Biochemist: A phenylalanine on a helix stands out at this site, in a patch it shares with a tryptophan and several polar residues. The target is a DUF4258 domain-containing protein from Planctomycetota, possibly just one domain of it, and the binder is a nanobody.

The target sequence is: MQLFQKLKTLVFEERYVIGQHASERLEERGMMEWQAVVGLANGVLLKERLDAQPNPIIEVSQILEDGTRVKAVWSYLGNSGFAKLVTVHYFDEE

The starting nanobody is: QVQLVESGGGLVQAGGSLRLSCAASGSISSINIMGWYRQAPGKQRELVAAIAISGDTLYADSVKGRFTLSRDNAKNTVYLQMNSLKPEDTAVYYCNVRSRGRYWGQGTQVTVSS

This is the structural model for those sequences.
Amino acid sequence: MQLFQKLKTLVFEERYVIGQHASERLEERGMMEWQAVVGLANGVLLKERLDAQPNPIIEVSQILEDGTRVKAVWSYLGNSGFAKLVTVHYFDEE
Amino acid sequence: QVQLVESGGGLVQAGGSLRLSCAASGSISSINIMGWYRQAPGKQRELVAAIAISGDTLYADSVKGRFTLSRDNAKNTVYLQMNSLKPEDTAVYYCNVRSRGRYWGQGTQVTVSS
Repeated sequence: MQLFQKLKTLVFEERYVIGQHASERLEERGMMEWQAVVGLANGVLLKERLDAQPNPIIEVSQILEDGTRVKAVWSYLGNSGFAKLVTVHYFDEE
Repeated sequence: QVQLVESGGGLVQAGGSLRLSCAASGSISSINIMGWYRQAPGKQRELVAAIAISGDTLYADSVKGRFTLSRDNAKNTVYLQMNSLKPEDTAVYYCNVRSRGRYWGQGTQVTVSS
């Protein structure tokens, strides 16, 4: 839970980056980055992986403005102190 | 767009309490975050507290246990109850809505005298 709170704080402080892979996944469905950013605060923590390499991550269930549900992967970039949206997965994909 | 109407600032002695409120109107997306930032002279604006649609809240470490943020989703209004105020809480407090964009109130001065 501590990592989830830290990442939310960083996002609120505009200390985040959107990873290229995440950007591409959002663009595939015409989803804007702000929806994933705002969705972190309204999200439900699914998993924390403090031992993930190269950086610790969280997996969060988020709901986009149109009701689409995604699993977002956020990391804490230890070198910069920024949050990073690593990727998103759509639950309705087959 | 979004308009924010702030109220509740003022002058108070250390140890006292204030309650800030901020009503948002206009085109606000169904997913949003509301909260308060503050800025003291010569310092950068910092997050004080933020609250999600679900009511889940996030507080800066410096205010945990003293400040309580709540929201009324039907009115798009947030309330910041500030207890046990300290001189270091002196700042201009800005209401914020984060959705597609970031919208800011005009700010309300909070001054805590010792």

How do they meet?

Structural biologist: All structures and outcomes here are computed, not measured. Numbering runs sequentially along each chain, without an antibody scheme. That phenylalanine, target F12, lies against binder I33, L47 and A50. CDR1 reaches target W34 and V38, CDR2 meets target K8 and N42, and arginines in CDR3 pair with target E14.

Biochemist: The first step is I33H in CDR1, where the isoleucine touches target F12, V38 and A41. What happens?

Structural biologist: It is predicted to be strongly deleterious, and no reliable binding pose emerges. A flat, polar imidazole probably suits this hydrophobic patch poorly. The starting design remains the current lead.

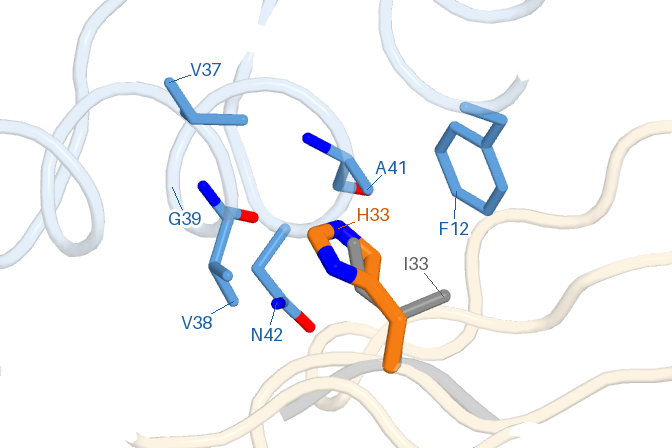
I33H laid onto the earlier pose near target F12, V38 and A41, with the old side chain gray, the new one orange and target residues blue. Dashes in these pictures mark polar contacts in a single prediction; a bond that most other predictions lack is treated as absent in the text.

Biochemist: What about I53W in CDR2? The isoleucine's backbone hydrogen-bonds to target N42.

Structural biologist: The modelled interface improves, making this the current lead. W53 rests against target V38 and N42 in place of that bond. Binder S29 gains a hydrogen bond to target E65, while binder D56 loses its salt bridge to target K8. The larger ring may help by covering more surface.

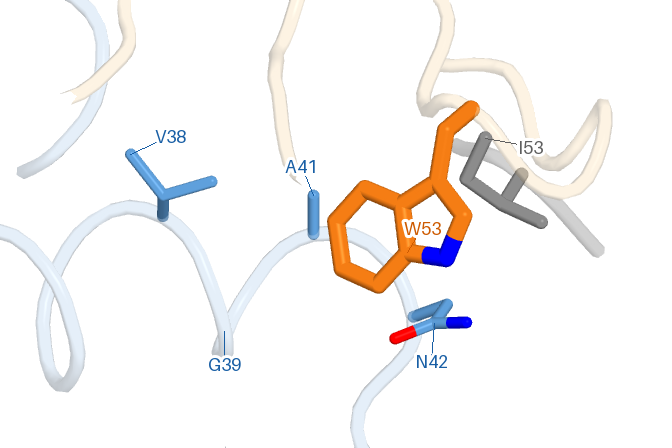
I53W beside target V38, G39, A41 and N42.

Biochemist: In CDR3, R98 hydrogen-bonds to target Y16. How does R98K fare?

Structural biologist: The variant is expected to be a weaker binder, so R98 stays. Lysine touches target V38 instead of Y16, and binder W53 leaves V38, although binder R102 gains a hydrogen bond to the backbone of target F12. In this setting, charge alone apparently cannot replace arginine's reach and hydrogen bonding.

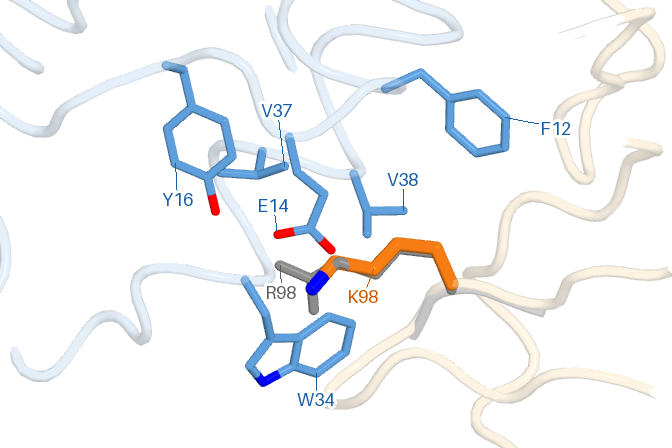
R98K among target F12, E14, Y16 and V38.

Biochemist: And R102Y? This CDR3 arginine lies against target E14 and forms a salt bridge with it.

Structural biologist: The modelled interface deteriorates, and the arginine is kept. Tyrosine still touches E14 but cannot pair with its charge, which is the likely cost. Target V38 also gains contact with binder R98 and loses it with binder W53.

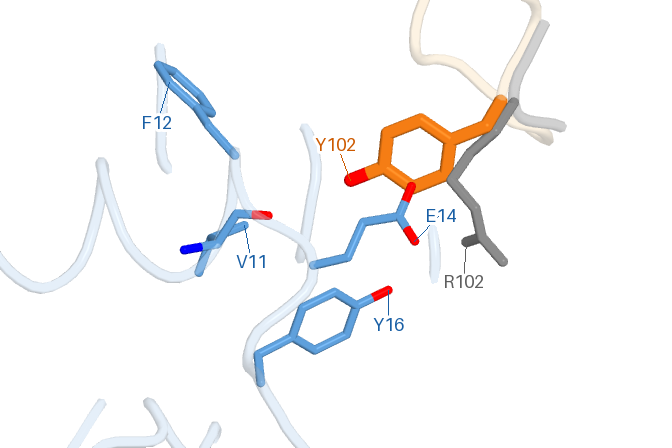
R102Y near target V11, F12, E14 and Y16.

Biochemist: I33V puts a smaller hydrophobic residue where isoleucine meets target F12, V38 and A41. What is the prediction?

Structural biologist: A much weaker binder is expected, with no dependable pose, so I33 stays. Valine is only one carbon shorter. Taken with histidine, it suggests that the patch needs the proper size and shape as well as hydrophobicity.

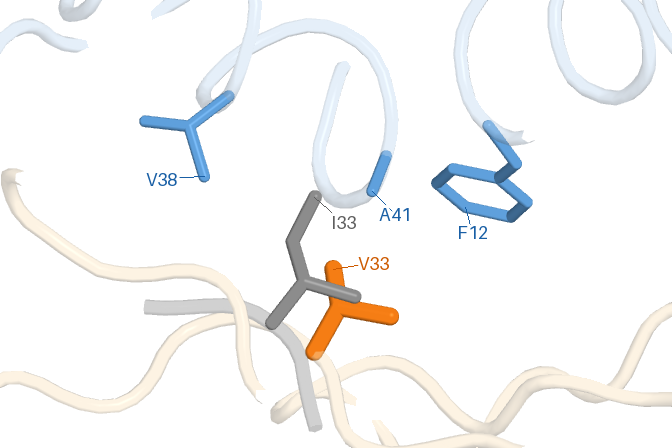
I33V facing target F12, V38 and A41.

Biochemist: The next step is L58T in CDR2. In the current lead, the leucine contacts target K8, T9 and F12.

Structural biologist: That substitution is predicted to be beneficial and is carried forward. T58 touches only F12. Binder A52 gains contact with target N42, binder R102 hydrogen-bonds to the F12 backbone, and binder W53 loses target V38. A small polar residue may sit more comfortably beside the target's lysine and threonine.

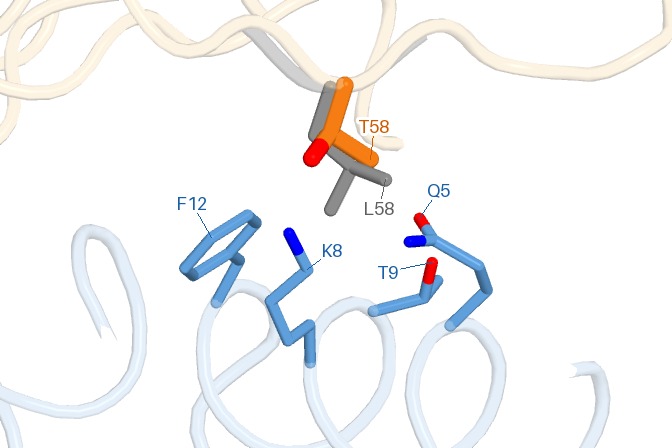
L58T alongside target Q5, K8, T9 and F12.

Biochemist: Binder A52, in CDR2, now sits against target A41 and N42. What does A52W do?

Structural biologist: The modelled interface deteriorates sharply, and the nanobody cannot be placed with confidence. Alanine lies close to the target helix, probably leaving no room for an indole, and it is retained.

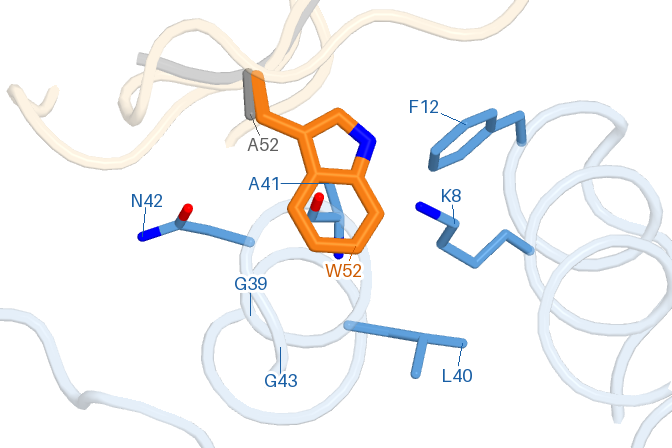
A52W laid onto the earlier pose near target K8, F12, A41 and N42.

Biochemist: What about I33V + S99A? I33 contacts target F12, V38 and A41, while S99 in CDR3 only grazes target W34 and V38.

Structural biologist: The pair is predicted to be highly deleterious and is dropped. No trustworthy pose appears. I33V did the same alone, so it could account for the result, leaving the effect of S99A unknown.

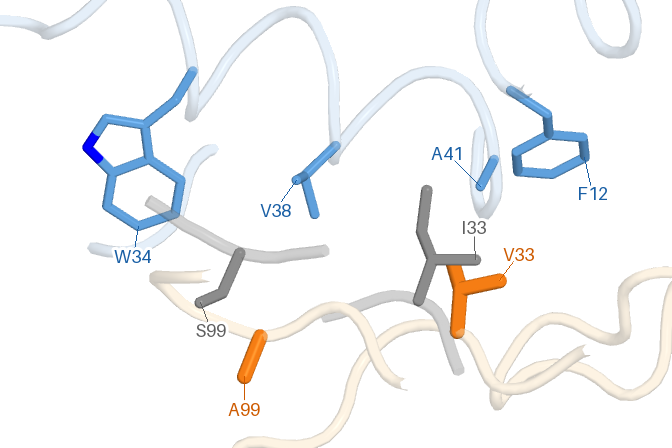
I33V + S99A with target F12, W34, V38 and A41.

Biochemist: Now R98K is made with T58 present. Here the arginine has a salt bridge to target E14 and a hydrogen bond to target Y16.

Structural biologist: This variant is expected to be a far weaker binder, and the current lead stands. Lysine makes neither interaction and merely brushes target E14 and V38. Losing those polar contacts with little in return probably explains it.

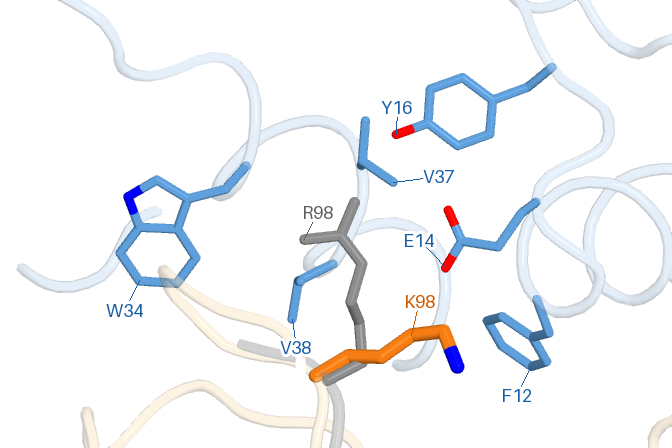
R98K near target E14, Y16, V37 and V38.

Biochemist: How about S29E + R100L? S29 in CDR1 and R100 in CDR3 both touch target W34, and the serine hydrogen-bonds to target E65.

Structural biologist: Together they are predicted to be severely deleterious, and neither is kept. The pose becomes uncertain. Glutamate might repel E65, or leucine might cover the tryptophan less well than arginine, but the effects cannot be separated.

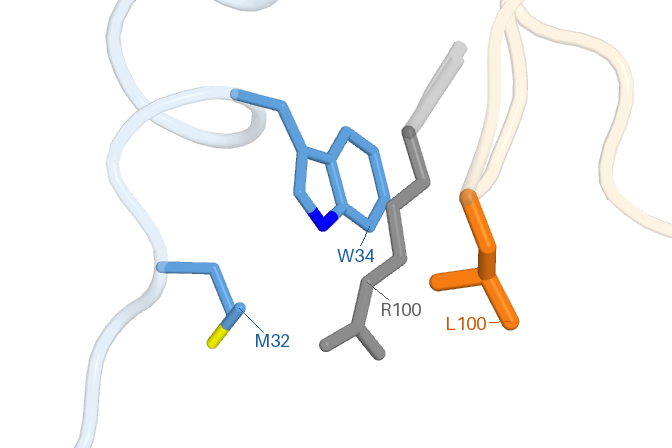
R100L beside target M32 and W34.

Biochemist: S99M lengthens the binder residue that just skims target W34 and V38. What follows?

Structural biologist: The modelled interface deteriorates, so serine stays. Methionine hardly touches those residues either. Binder S54 and D56 gain contact with target N42, but binder S29 loses target W34 and E65, and binder I31 loses target Q35. The added bulk may displace CDR1.

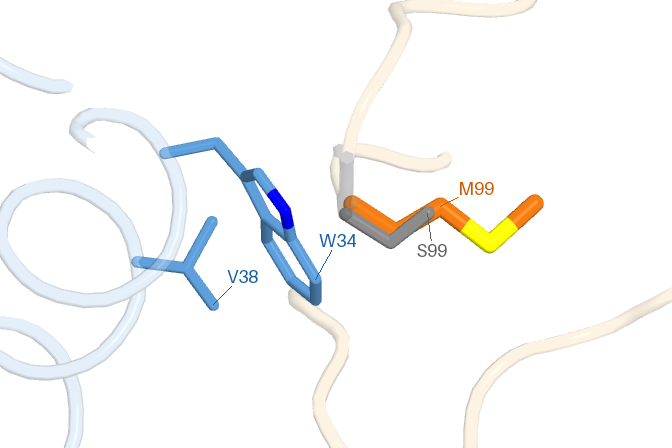
S99M near target W34 and V38.

Biochemist: And T58V, where the binder's threonine touches target F12?

Structural biologist: A weaker binder is expected, and T58 is retained. Valine touches target T9 as well as F12, while target N42 gains binder S54 and loses binder A52. Valine has nearly threonine's shape, and leucine also does less well, so the hydroxyl probably matters.

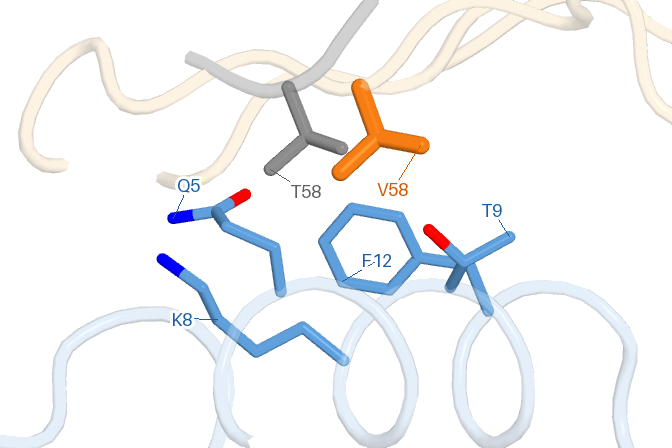
T58V alongside target Q5, K8, T9 and F12.

Biochemist: Next is S29R + R100V. Both original residues lie against target W34, with S29 also bonded to target E65.

Structural biologist: The modelled interface deteriorates greatly, leaving no credible pose, and the pair is discarded. Opposite charges at binder position 29 have now fared alike, so repulsion cannot explain both steps. Each removes the small serine and R100, and either loss could be responsible.

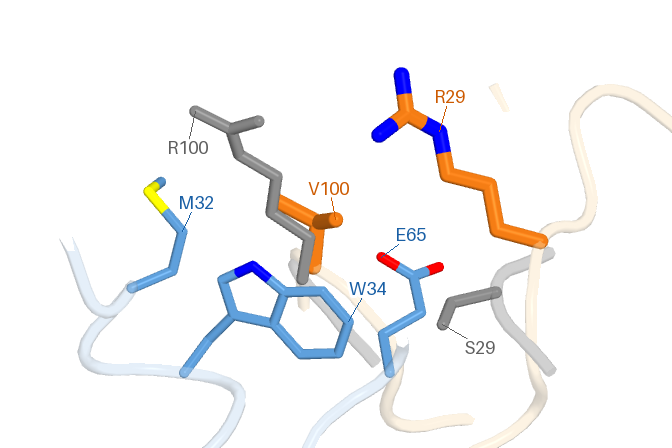
S29R + R100V laid onto the earlier pose near target M32, W34 and E65.

Biochemist: What of A52L + W53Y? Binder A52 contacts target A41 and N42, and binder W53 contacts N42.

Structural biologist: That design is expected to be a much weaker binder and is set aside. Its placement is unresolved. Crowding at position 52 would agree with A52W, though the tyrosine may contribute too.

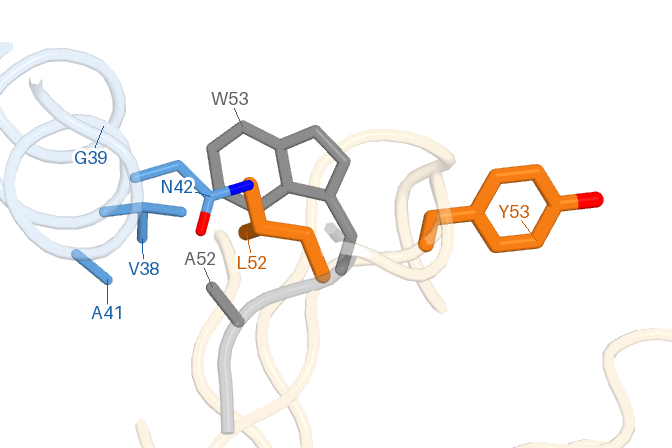
A52L + W53Y with target V38, G39, A41 and N42.

Biochemist: D56W replaces a CDR2 aspartate that makes only glancing contact with target A41 and N42. How does it do?

Structural biologist: The modelled interface improves, and this becomes the current lead. W56 hydrogen-bonds to target Q5 and lies against target K8, T9 and A41. The backbones of binder W53 and S54 bond to target N42, and S54 also bonds to the A41 backbone. Binder I31 loses target Q35 and E65, and framework Y37 loses its bond to the backbone of target F12. The indole seems to span a surface between the helices that aspartate left uncovered.

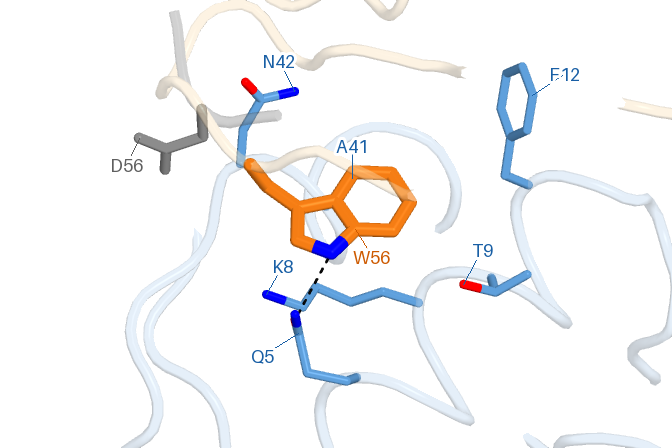
D56W among target Q5, K8, T9 and A41.

Biochemist: Then comes W53T + R98K. Binder W53 bonds through its backbone to target N42, while binder R98 touches target F12 and pairs with target E14.

Structural biologist: The combination is predicted to be beneficial, and both substitutions enter the current lead. T53 keeps the backbone bond, and K98 lies against target F12 and V37 without the salt bridge. In CDR1, S30 replaces S29 in bonding to target E65, I31 regains E65, the N32 backbone bonds to target N42, and I33 loses target V38. A backbone bond needs no large ring, and the altered CDR2 may let lysine settle differently than before. Neither substitution is isolated here, so neither gets the credit.

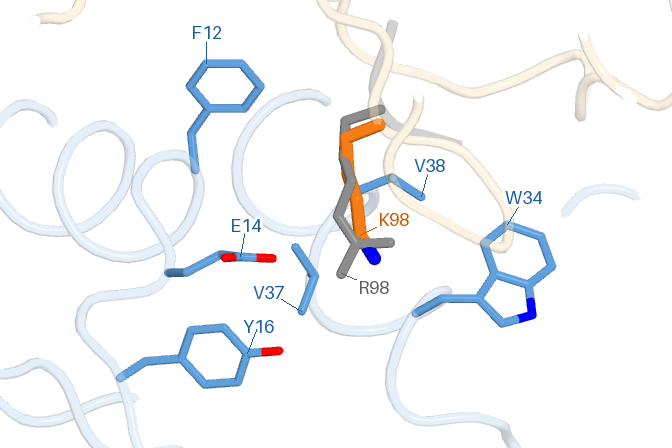
R98K with target F12, E14, Y16 and V37.

Biochemist: What about S54L + S99K? Binder S54 hydrogen-bonds to target N42 and the backbone of target A41, whereas binder S99 scarcely reaches target W34 and V38.

Structural biologist: A far weaker binder is expected, so neither is adopted. L54 still touches N42, but only its own backbone bond survives, and K99 remains peripheral. Binder K98 gains target V38 and a salt bridge to target E14, while in CDR1 S29 loses W34, and I31 and N32 lose N42. The missing S54 hydroxyl could be responsible, as could bulk at position 99, echoing S99M.

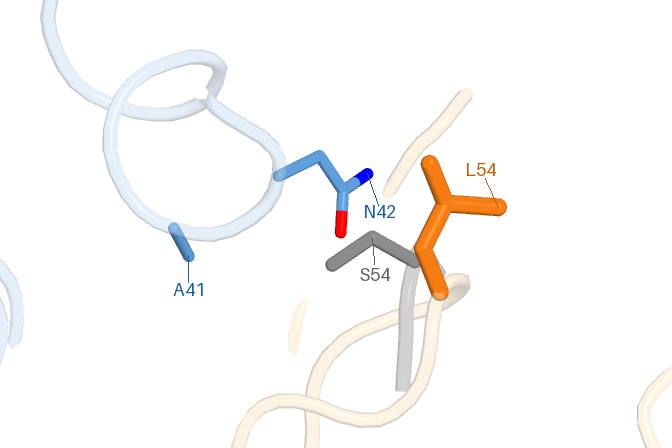
S54L beside target A41 and N42.

Biochemist: And W56V? The binder's tryptophan bonds to target Q5 and covers target K8, T9 and A41.

Structural biologist: It is predicted to be strongly deleterious, with no convincing pose, and W56 stays. Valine's side chain cannot make that hydrogen bond and is probably too short to span the surface. Aspartate is short too yet supports a pose, so lost contacts may not be the whole explanation.

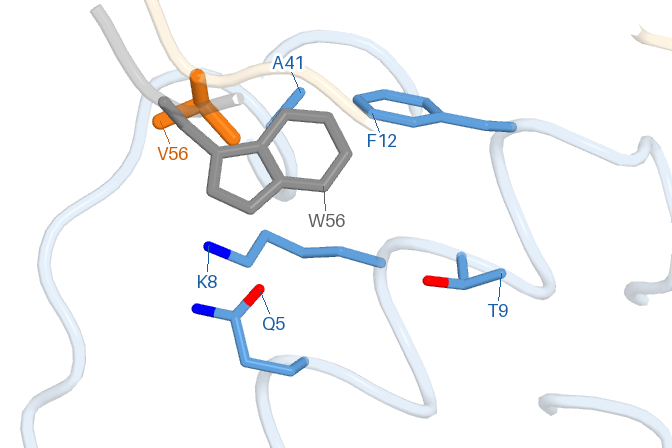
W56V among target Q5, K8, T9 and A41.

Biochemist: Which design comes out best overall?

Structural biologist: The one carrying I53T + D56W + L58T + R98K relative to the start. Its interface is confidently modelled, and it is expected to be a much stronger binder than the starting nanobody.

Its sequence is: QVQLVESGGGLVQAGGSLRLSCAASGSISSINIMGWYRQAPGKQRELVAAIATSGWTTYADSVKGRFTLSRDNAKNTVYLQMNSLKPEDTAVYYCNVKSRGRYWGQGTQVTVSS

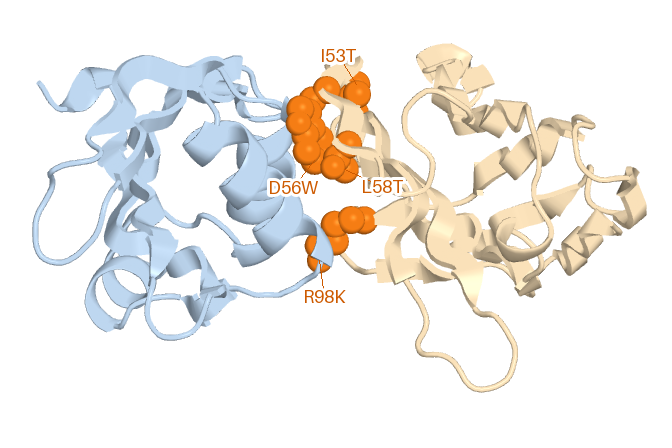
The whole final complex, with the target pale blue, the binder pale orange and side chains that differ from the start as orange spheres.

Biochemist: So what does this target want from a binder?

Structural biologist: The predictions favor a close hydrophobic fit around target F12, with isoleucine at binder position 33 and Y37, L47 and A50 alongside. In CDR2 they favor a small alanine at 52, tryptophan at 56, and threonine at 58, which in the final model hydrogen-bonds to target T9. Target N42 is held by binder S54 and the backbones of binder residues 32 and 53. In CDR3 they favor arginine at 102 against target E14, while lysine at 98 is favored only in company with T53 and W56.

They argue against shortening binder I33 or making it polar, enlarging A52, putting valine at 56 or 58, and removing the charge at 102. They also discourage long side chains at 99 and replacing binder S29 and R100 together beside target W34.